The target is a putative pre-16S rRNA nuclease from a Marinimicrobia bacterium: MGDNNPQSMRGRILGIDYGSSRVGFAVSDPMHIIATPLNTVKNSSLEDLFDYIDKLKNEYGINSIVVGLPLNMKGEETKQTKSVKEFSTYLEQRSWKVILEDERLTTVIAKKEIIKQNKSPGKNKSLIDKTAAALILQSYLNKTNSYKM

The starting design is a three-helix minibinder of 63 residues: MLEEMRKRARAMVLVYAMLKSPESKKKLEKFIKKQKENAKKKGYPEYVEIFEEEKEIVLREQQ

Computed backbone of the complex, before any changes:
């Protein structure tokens, strides 16, 4: 018997900041109101990443993924953009619903501050590393919750 | 549960507080205002006080 009432039984959304060296993760609450940072892992192989994502699916009940889409200031694709799109294609081949979230207008300043603070002595680098994925996911949640009829 | 939403609110308030810039307090205020509106739209007005309380605690700790 399926639950047709979306009030509290919707699957959660996973947010991903896909980087060449590290991959950051965040998860939504069941009501899709707020994102929470989860973890940052080393980007060693796609198979390791997929195993970790499957673990998160089972732990949190995730049914869709938001991946940050890094474009340059002109909106043009870069090498990083290609890597993100390839990663997202592999997720889709594994039957994930994937949304690409444009990072230019909502997270650019925050990511610049994260990079700056990662270089500062005495900062909590592990919490800072997690924040990019949470900001990406929160931007998506805010857009979908702001829809007016 | 209310306590789970409090933990989530605290985590994101801390994310904004860690973005140490002149604009970060304004961005935190805007974030909290948005989450209170979202909670009301989703039928969870009891979360409104939680979002406000966690914001005030973190802002006091940043003084």

The site spans a nonpolar target loop at Ile33 and Ile34, a helical face from Leu127 to Ser146, and a neighboring stretch around Ala110. The binder's first helix runs from the loop toward target Leu127, while its second meets the polar target residues Gln138, Asn142 and Asn145. All structures and outcomes here are computed predictions, not laboratory measurements.

Trial 1 combines p.Met18Leu and p.Leu19Asp, giving a poorer predicted binder. At the end of the binder's first helix, Met18 originally touches target Leu127 and Ile128, while the adjacent Leu19 rests on target Ala110. The variant cannot be placed reliably, but a carboxylate may be costly at a nonpolar contact. The starting design remains the current lead.

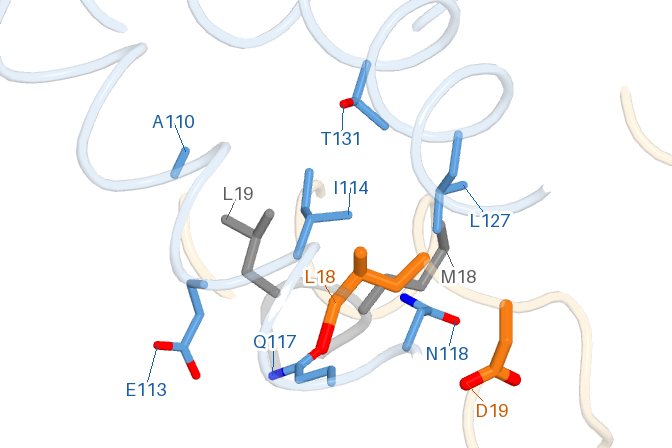
p.Met18Leu and p.Leu19Asp near target Ala110, Gln117 and Leu127, with old side chains gray, new ones orange and target residues blue. Here and below, any dashes link polar atoms that lie close in one sampled model; some don't hold up in repeat predictions, and the text doesn't count them.

In trial 2, p.Arg8Tyr and p.Asn38Thr leave predicted binding about the same, and neither is kept. Binder Arg8 lies against target Asp29 and Ile34, near the like charge of target Arg12, and binder Asn38 touches target Asn145. Removing that repulsion might be expected to help, but the new geometry is too uncertain to explain the result.

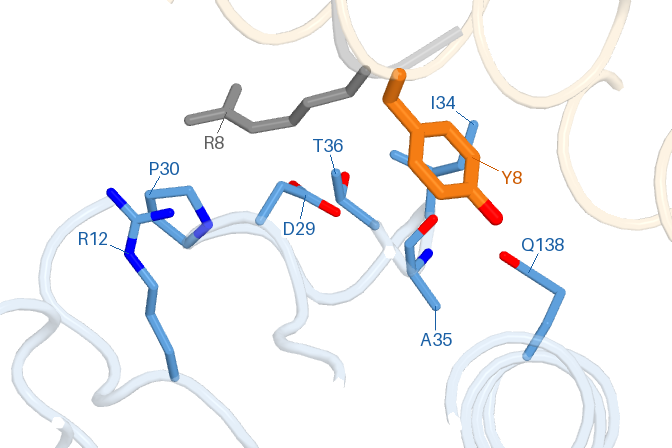
p.Arg8Tyr, overlaid on the earlier pose, beside target Arg12, Asp29 and Ile34.

With p.Tyr16Phe and p.Tyr44Thr in trial 3, the modelled interaction gets weaker, so both are dropped. Binder Tyr16 contacts target Leu135, and Tyr44, in a binder loop, contacts target Met31. Losing either the first one's hydroxyl or the second one's ring could matter, and no dependable structure separates them.

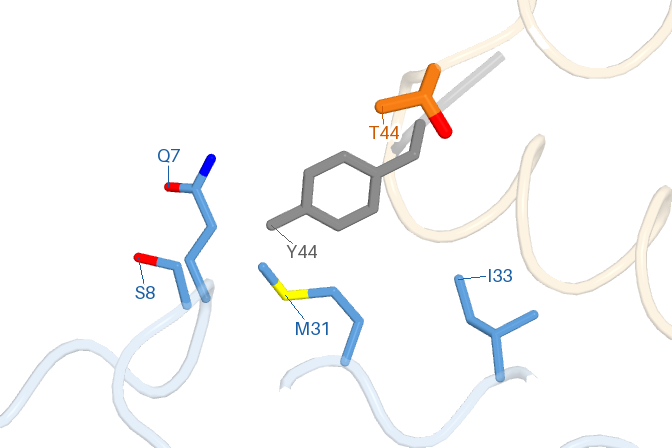
p.Tyr44Thr, overlaid on the earlier pose, near target Met31 and Ile33.

Trial 4, p.Arg8Ala with p.Lys27Glu, is computed to be favorable and becomes the current lead. Binder Ala8 still touches target Ile34 without bringing a positive charge near target Arg12, which now forms a salt bridge with binder Glu4. On the binder's second helix, Lys27 only grazes target Ile109, and its replacement has no steady partner in this model. Charge relief is a plausible reason, though neither mutation is tested alone.

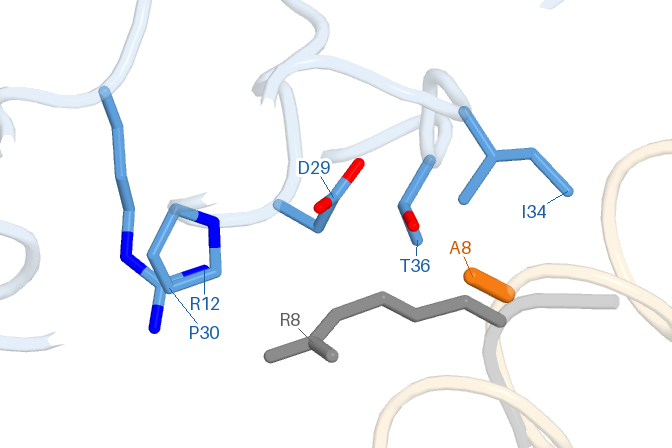
p.Arg8Ala beside target Arg12, Asp29 and Ile34.

Trial 5 introduces p.Val15Glu and p.Ala39Lys, and the result is a far poorer predicted binder that is discarded. Binder Val15 sits against target Thr131 and Leu135, while binder Ala39 just brushes target Ile33. The new contacts are uncertain, but burying glutamate in valine's place would probably cost it its surrounding water with little in return.

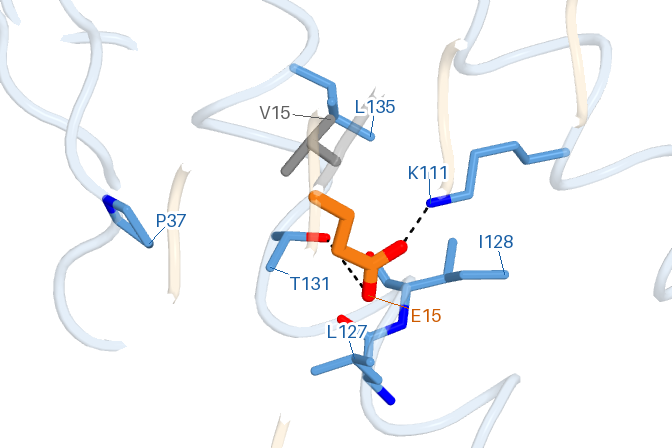
p.Val15Glu among target Leu127, Thr131 and Leu135.

The pair in trial 6, p.Met18Phe and p.Lys42Asn, is computed to be unfavorable and is not kept. Binder Met18 touches target Leu127. Binder Lys42, although near target Arg10, lies on target Ile33 and hydrogen bonds to target Asn145 and the Met31 backbone. A shorter asparagine may not reach these partners, though the variant has no trustworthy placement.

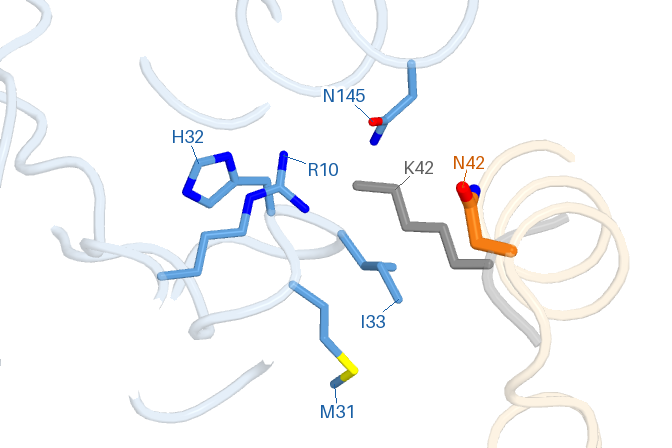
p.Lys42Asn, overlaid on the earlier pose, near target Met31, Ile33 and Asn145.

Trial 7 pairs p.Ala11Phe with p.Met18Phe, which weakens the modelled interaction and leaves the current lead unchanged. Both rings enter the binder's first helix, where Ala11 meets target Pro37 and Met18 meets target Leu127. Their new positions are unresolved. Phe18 is common to this setback and the previous one, hinting that flexible methionine fits better there.

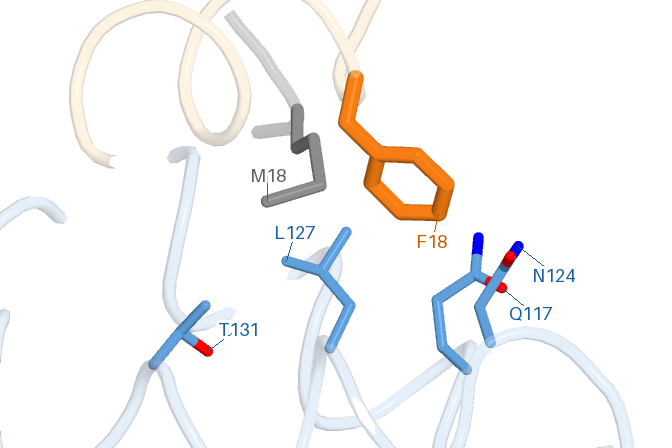
p.Met18Phe near target Gln117, Asn124 and Leu127.

Trial 8 pairs p.Ala11Phe with p.Ile57Lys, yielding a far better predicted binder that takes over as the current lead. Binder Phe11 offers target Pro37 a broad ring, a common partner for proline, whereas binder position 57 has no steady target contact before or after. Binder Gln35 trades hydrogen bonds to target Gln138 and Asn142 for one to the Ile33 backbone. The ring seems the likelier contributor, which casts further suspicion on binder Phe18 in trial 7.

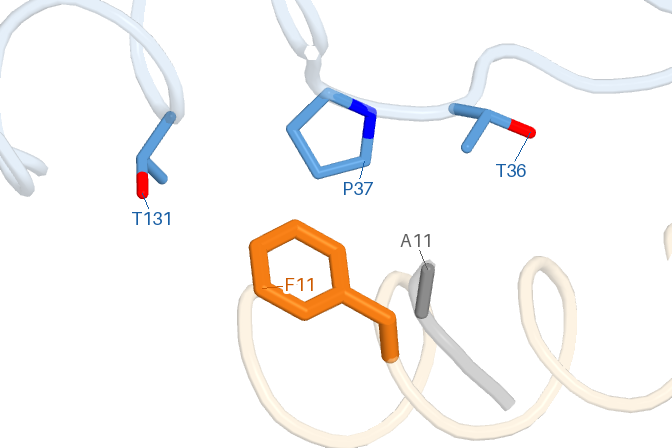
p.Ala11Phe beside target Thr36, Pro37 and Thr131.

In trial 9, p.Phe31Leu alone makes the modelled interaction stronger and is carried forward. On the binder's second helix, Phe31 touches target Ile34 and Gln138. Leucine instead meets target Thr107, Gln138 and Ser139, and its backbone hydrogen bonds to target Asn142. Binder Ser24 gains a bond to the backbone of target Ile109, while binder Met5 and Met12 lose some packing. The smaller side chain may let this helix settle more snugly.

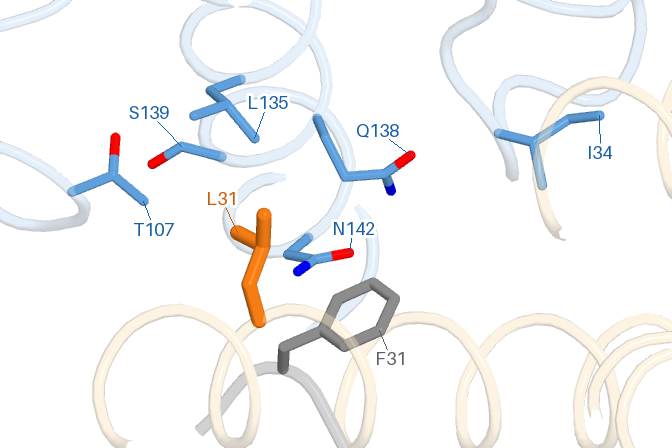
p.Phe31Leu among target Thr107, Gln138, Ser139 and Asn142.

Trial 10, p.Phe11His with p.Leu31Phe, is computed to be strongly unfavorable and is set aside. Binder Phe11 by now touches target Pro37, Leu127, Thr131 and Ala134, of which histidine retains only Pro37. Binder Phe31 keeps only target Gln138, and binder Ser24 loses its hold on target Ile109 and Ala110. Undoing the previous mutation probably explains part of the loss, but histidine's share is unknown.

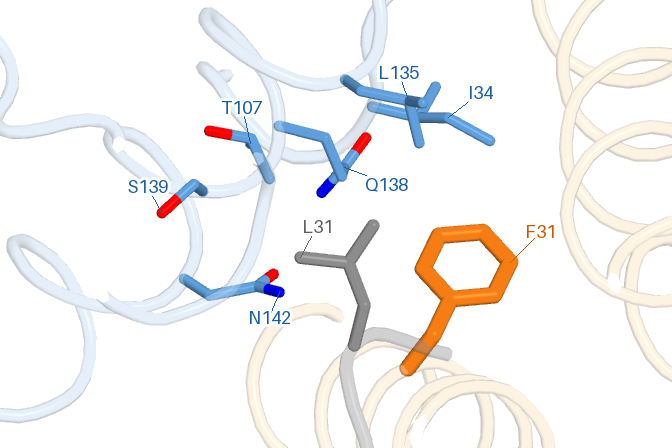
p.Leu31Phe near target Thr107, Gln138 and Asn142.

Trial 11 tests p.Asn38Leu, and predicted binding is essentially unchanged. Binder Asn38 touches target Asn145, and leucine adds target Ile33 and Leu141. The extra packing brings no evident benefit, for reasons the contacts do not reveal, so asparagine stays.

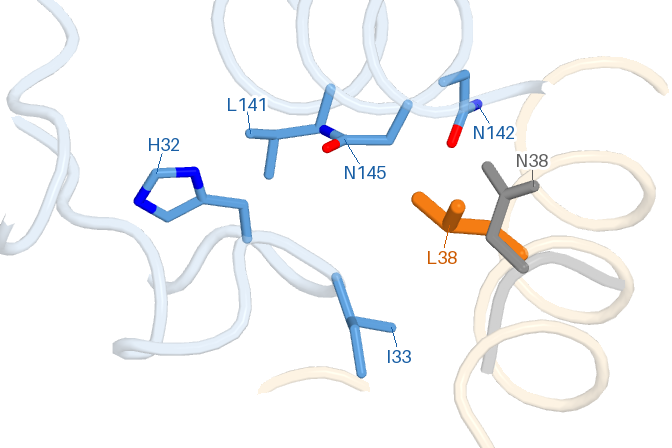
p.Asn38Leu beside target Ile33, Leu141 and Asn145.

In trial 12, p.Glu4Phe and p.Phe11His produce a better predicted binder, which becomes the current lead. Binder position 4 gives up its salt bridge with target Arg12 to lie across target Val27, Ser28, Asp29, Ile34 and Thr36, with a backbone hydrogen bond to the last. Binder His11 keeps target Pro37, Leu127 and Thr131 and hydrogen bonds to that threonine, while binder Lys7 gains a bond to the backbone of target Pro37. Together these contacts appear to outweigh the ion pair, and histidine proves acceptable in this setting.

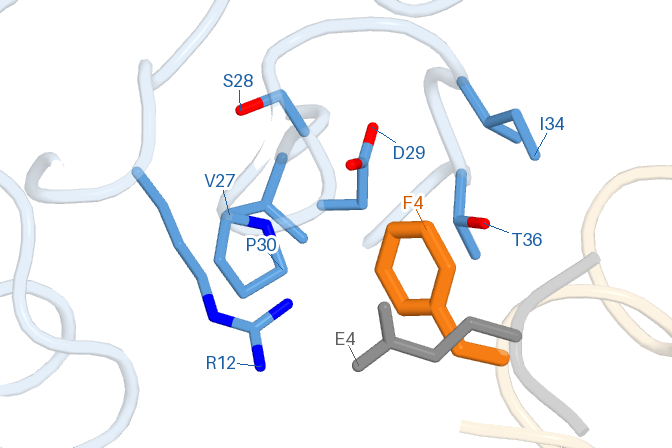
p.Glu4Phe near target Arg12, Val27, Ile34 and Thr36.

With p.Ala8Tyr and p.Leu31Val in trial 13, the modelled interaction gets much weaker, and neither is retained. Binder Ala8 touches target Thr36, whereas tyrosine reaches target Ile34, Ala35 and Gln138, and the hydrogen bonds from binder Phe4 and Lys7 disappear. Binder Val31 loses leucine's contacts with target Thr107 and Ser139. Tyrosine may displace the first helix in this arrangement, valine may be too short, or both.

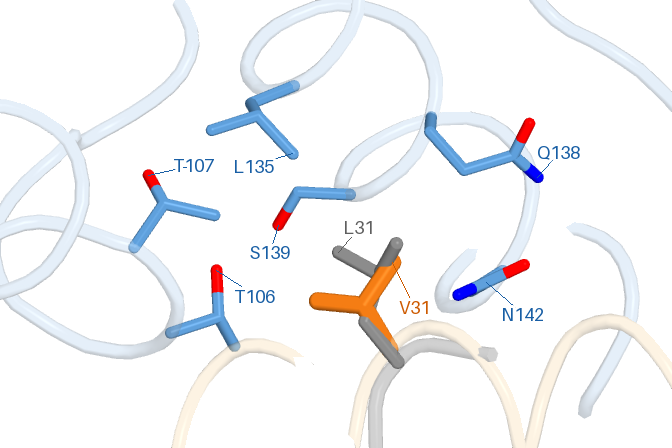
p.Leu31Val among target Thr107, Gln138 and Ser139.

Trial 14, p.Met5Ile with p.Leu14Met, is computed to be about neutral, so the current lead stands. In the binder's first helix, position 5 still touches target Ile34 and position 14 still touches target Leu127. Both seem to tolerate an exchange of similarly sized nonpolar side chains.

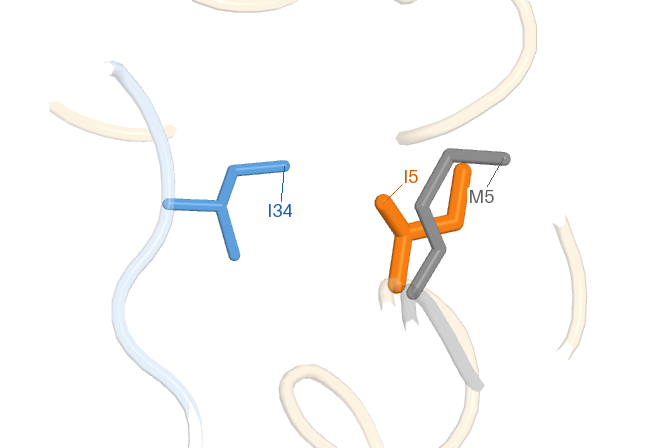
p.Met5Ile beside target Ile34.

The single mutation of trial 15, p.Asn38His, makes a poorer predicted binder and is dropped. Histidine keeps the contact with target Asn145 and adds a hydrogen bond to target Ser146. However, binder Lys7 and Lys42 lose bonds to the target backbone, and binder Leu19 leaves target Ile114. The local gain seems to be paid for across the interface.

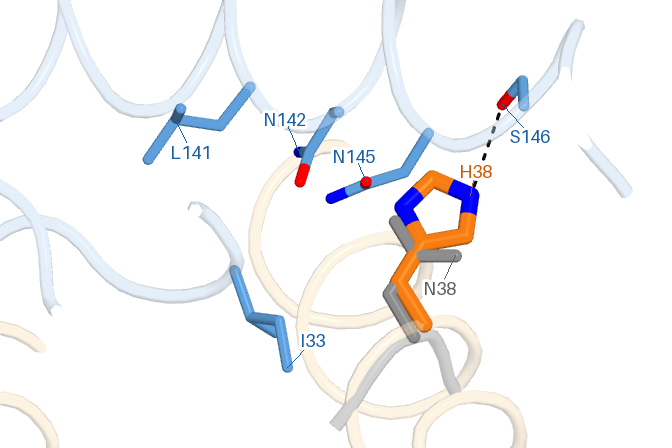
p.Asn38His near target Asn142, Asn145 and Ser146.

Trial 16 brings p.Glu27Gln and p.Tyr47Met, which are computed to be highly unfavorable and are not adopted. In the current lead, binder Glu27 hydrogen bonds to the backbone of target Val108, Ile109 and Ala110, at the start of a helix. Glutamine bonds to target Thr106, Ile109 and Ala110 instead. A helix's first turn exposes NH groups that suit a negative charge, so a neutral amide may serve less well. Yet binder position 47 also loses its ring, though it still touches target Ile34, and binder Phe4 and Lys7 lose hydrogen bonds, so the cause is not isolated.

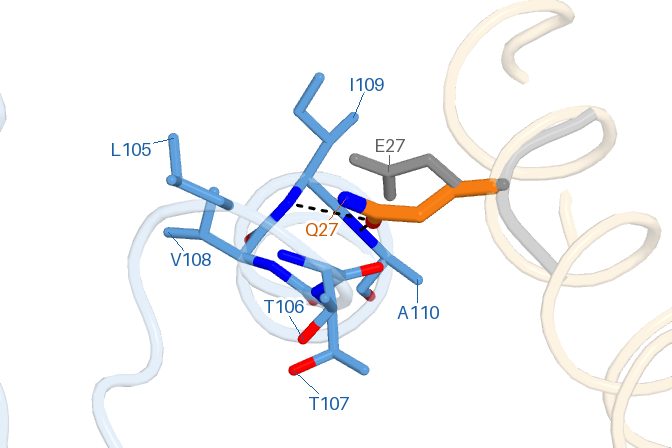
p.Glu27Gln beside target Thr106, Val108, Ile109 and Ala110.

In trial 17, p.Phe4Glu and p.Leu28Met weaken the modelled interaction, and the current lead is retained. Binder Glu4 recovers the salt bridge with target Arg12 but forfeits the ring's broad packing. Binder Leu28 hardly reaches target Leu135, whereas methionine contacts both it and target Ala110. Alongside trial 12, this suggests a preference for phenylalanine at position 4, although both comparisons involve a second mutation.

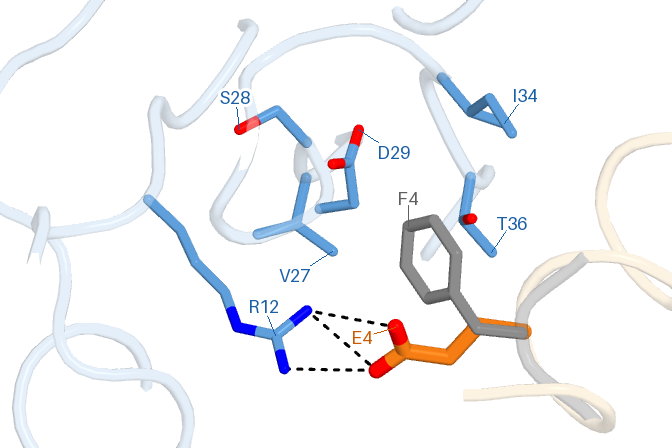
p.Phe4Glu near target Arg12, Val27 and Thr36.

The best design overall comes from trial 12 and is a far better predicted binder than the start. It carries p.Glu4Phe, p.Arg8Ala, p.Ala11His, p.Lys27Glu, p.Phe31Leu and p.Ile57Lys: MLEFMRKAARHMVLVYAMLKSPESKKELEKLIKKQKENAKKKGYPEYVEIFEEEKEKVLREQQ

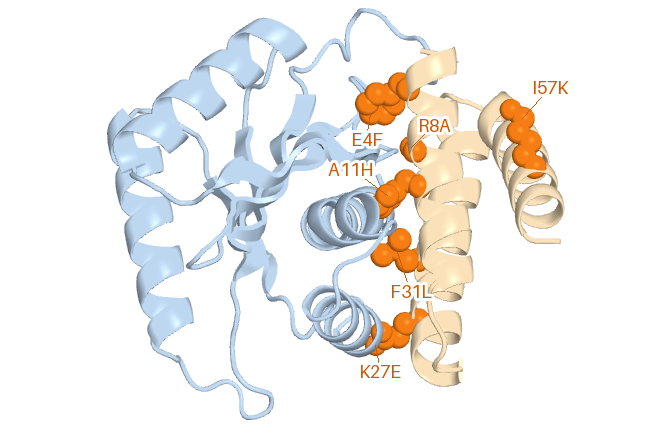
The whole final complex, with the target pale blue, the binder pale orange and side chains that differ from the start as orange spheres.

On the binder's first helix, the predictions favor an aromatic ring at position 4 against target Val27, Ile34 and Thr36, a small residue at 8, and histidine or phenylalanine at 11 against target Pro37 and Thr131. Nonpolar binder Val15, Met18 and Leu19 continue that surface. On the second helix they favor leucine at 31, the only gain traced to a single mutation, with glutamate at 27 facing the start of a target helix and lysine at 42 reaching target Asn145.

Mostly on the evidence of paired mutations, the predictions argue against acidic residues at binder positions 15 and 19, phenylalanine at 18, and phenylalanine or valine at 31. They also disfavor histidine at 38, where a new hydrogen bond comes with the loss of contacts elsewhere.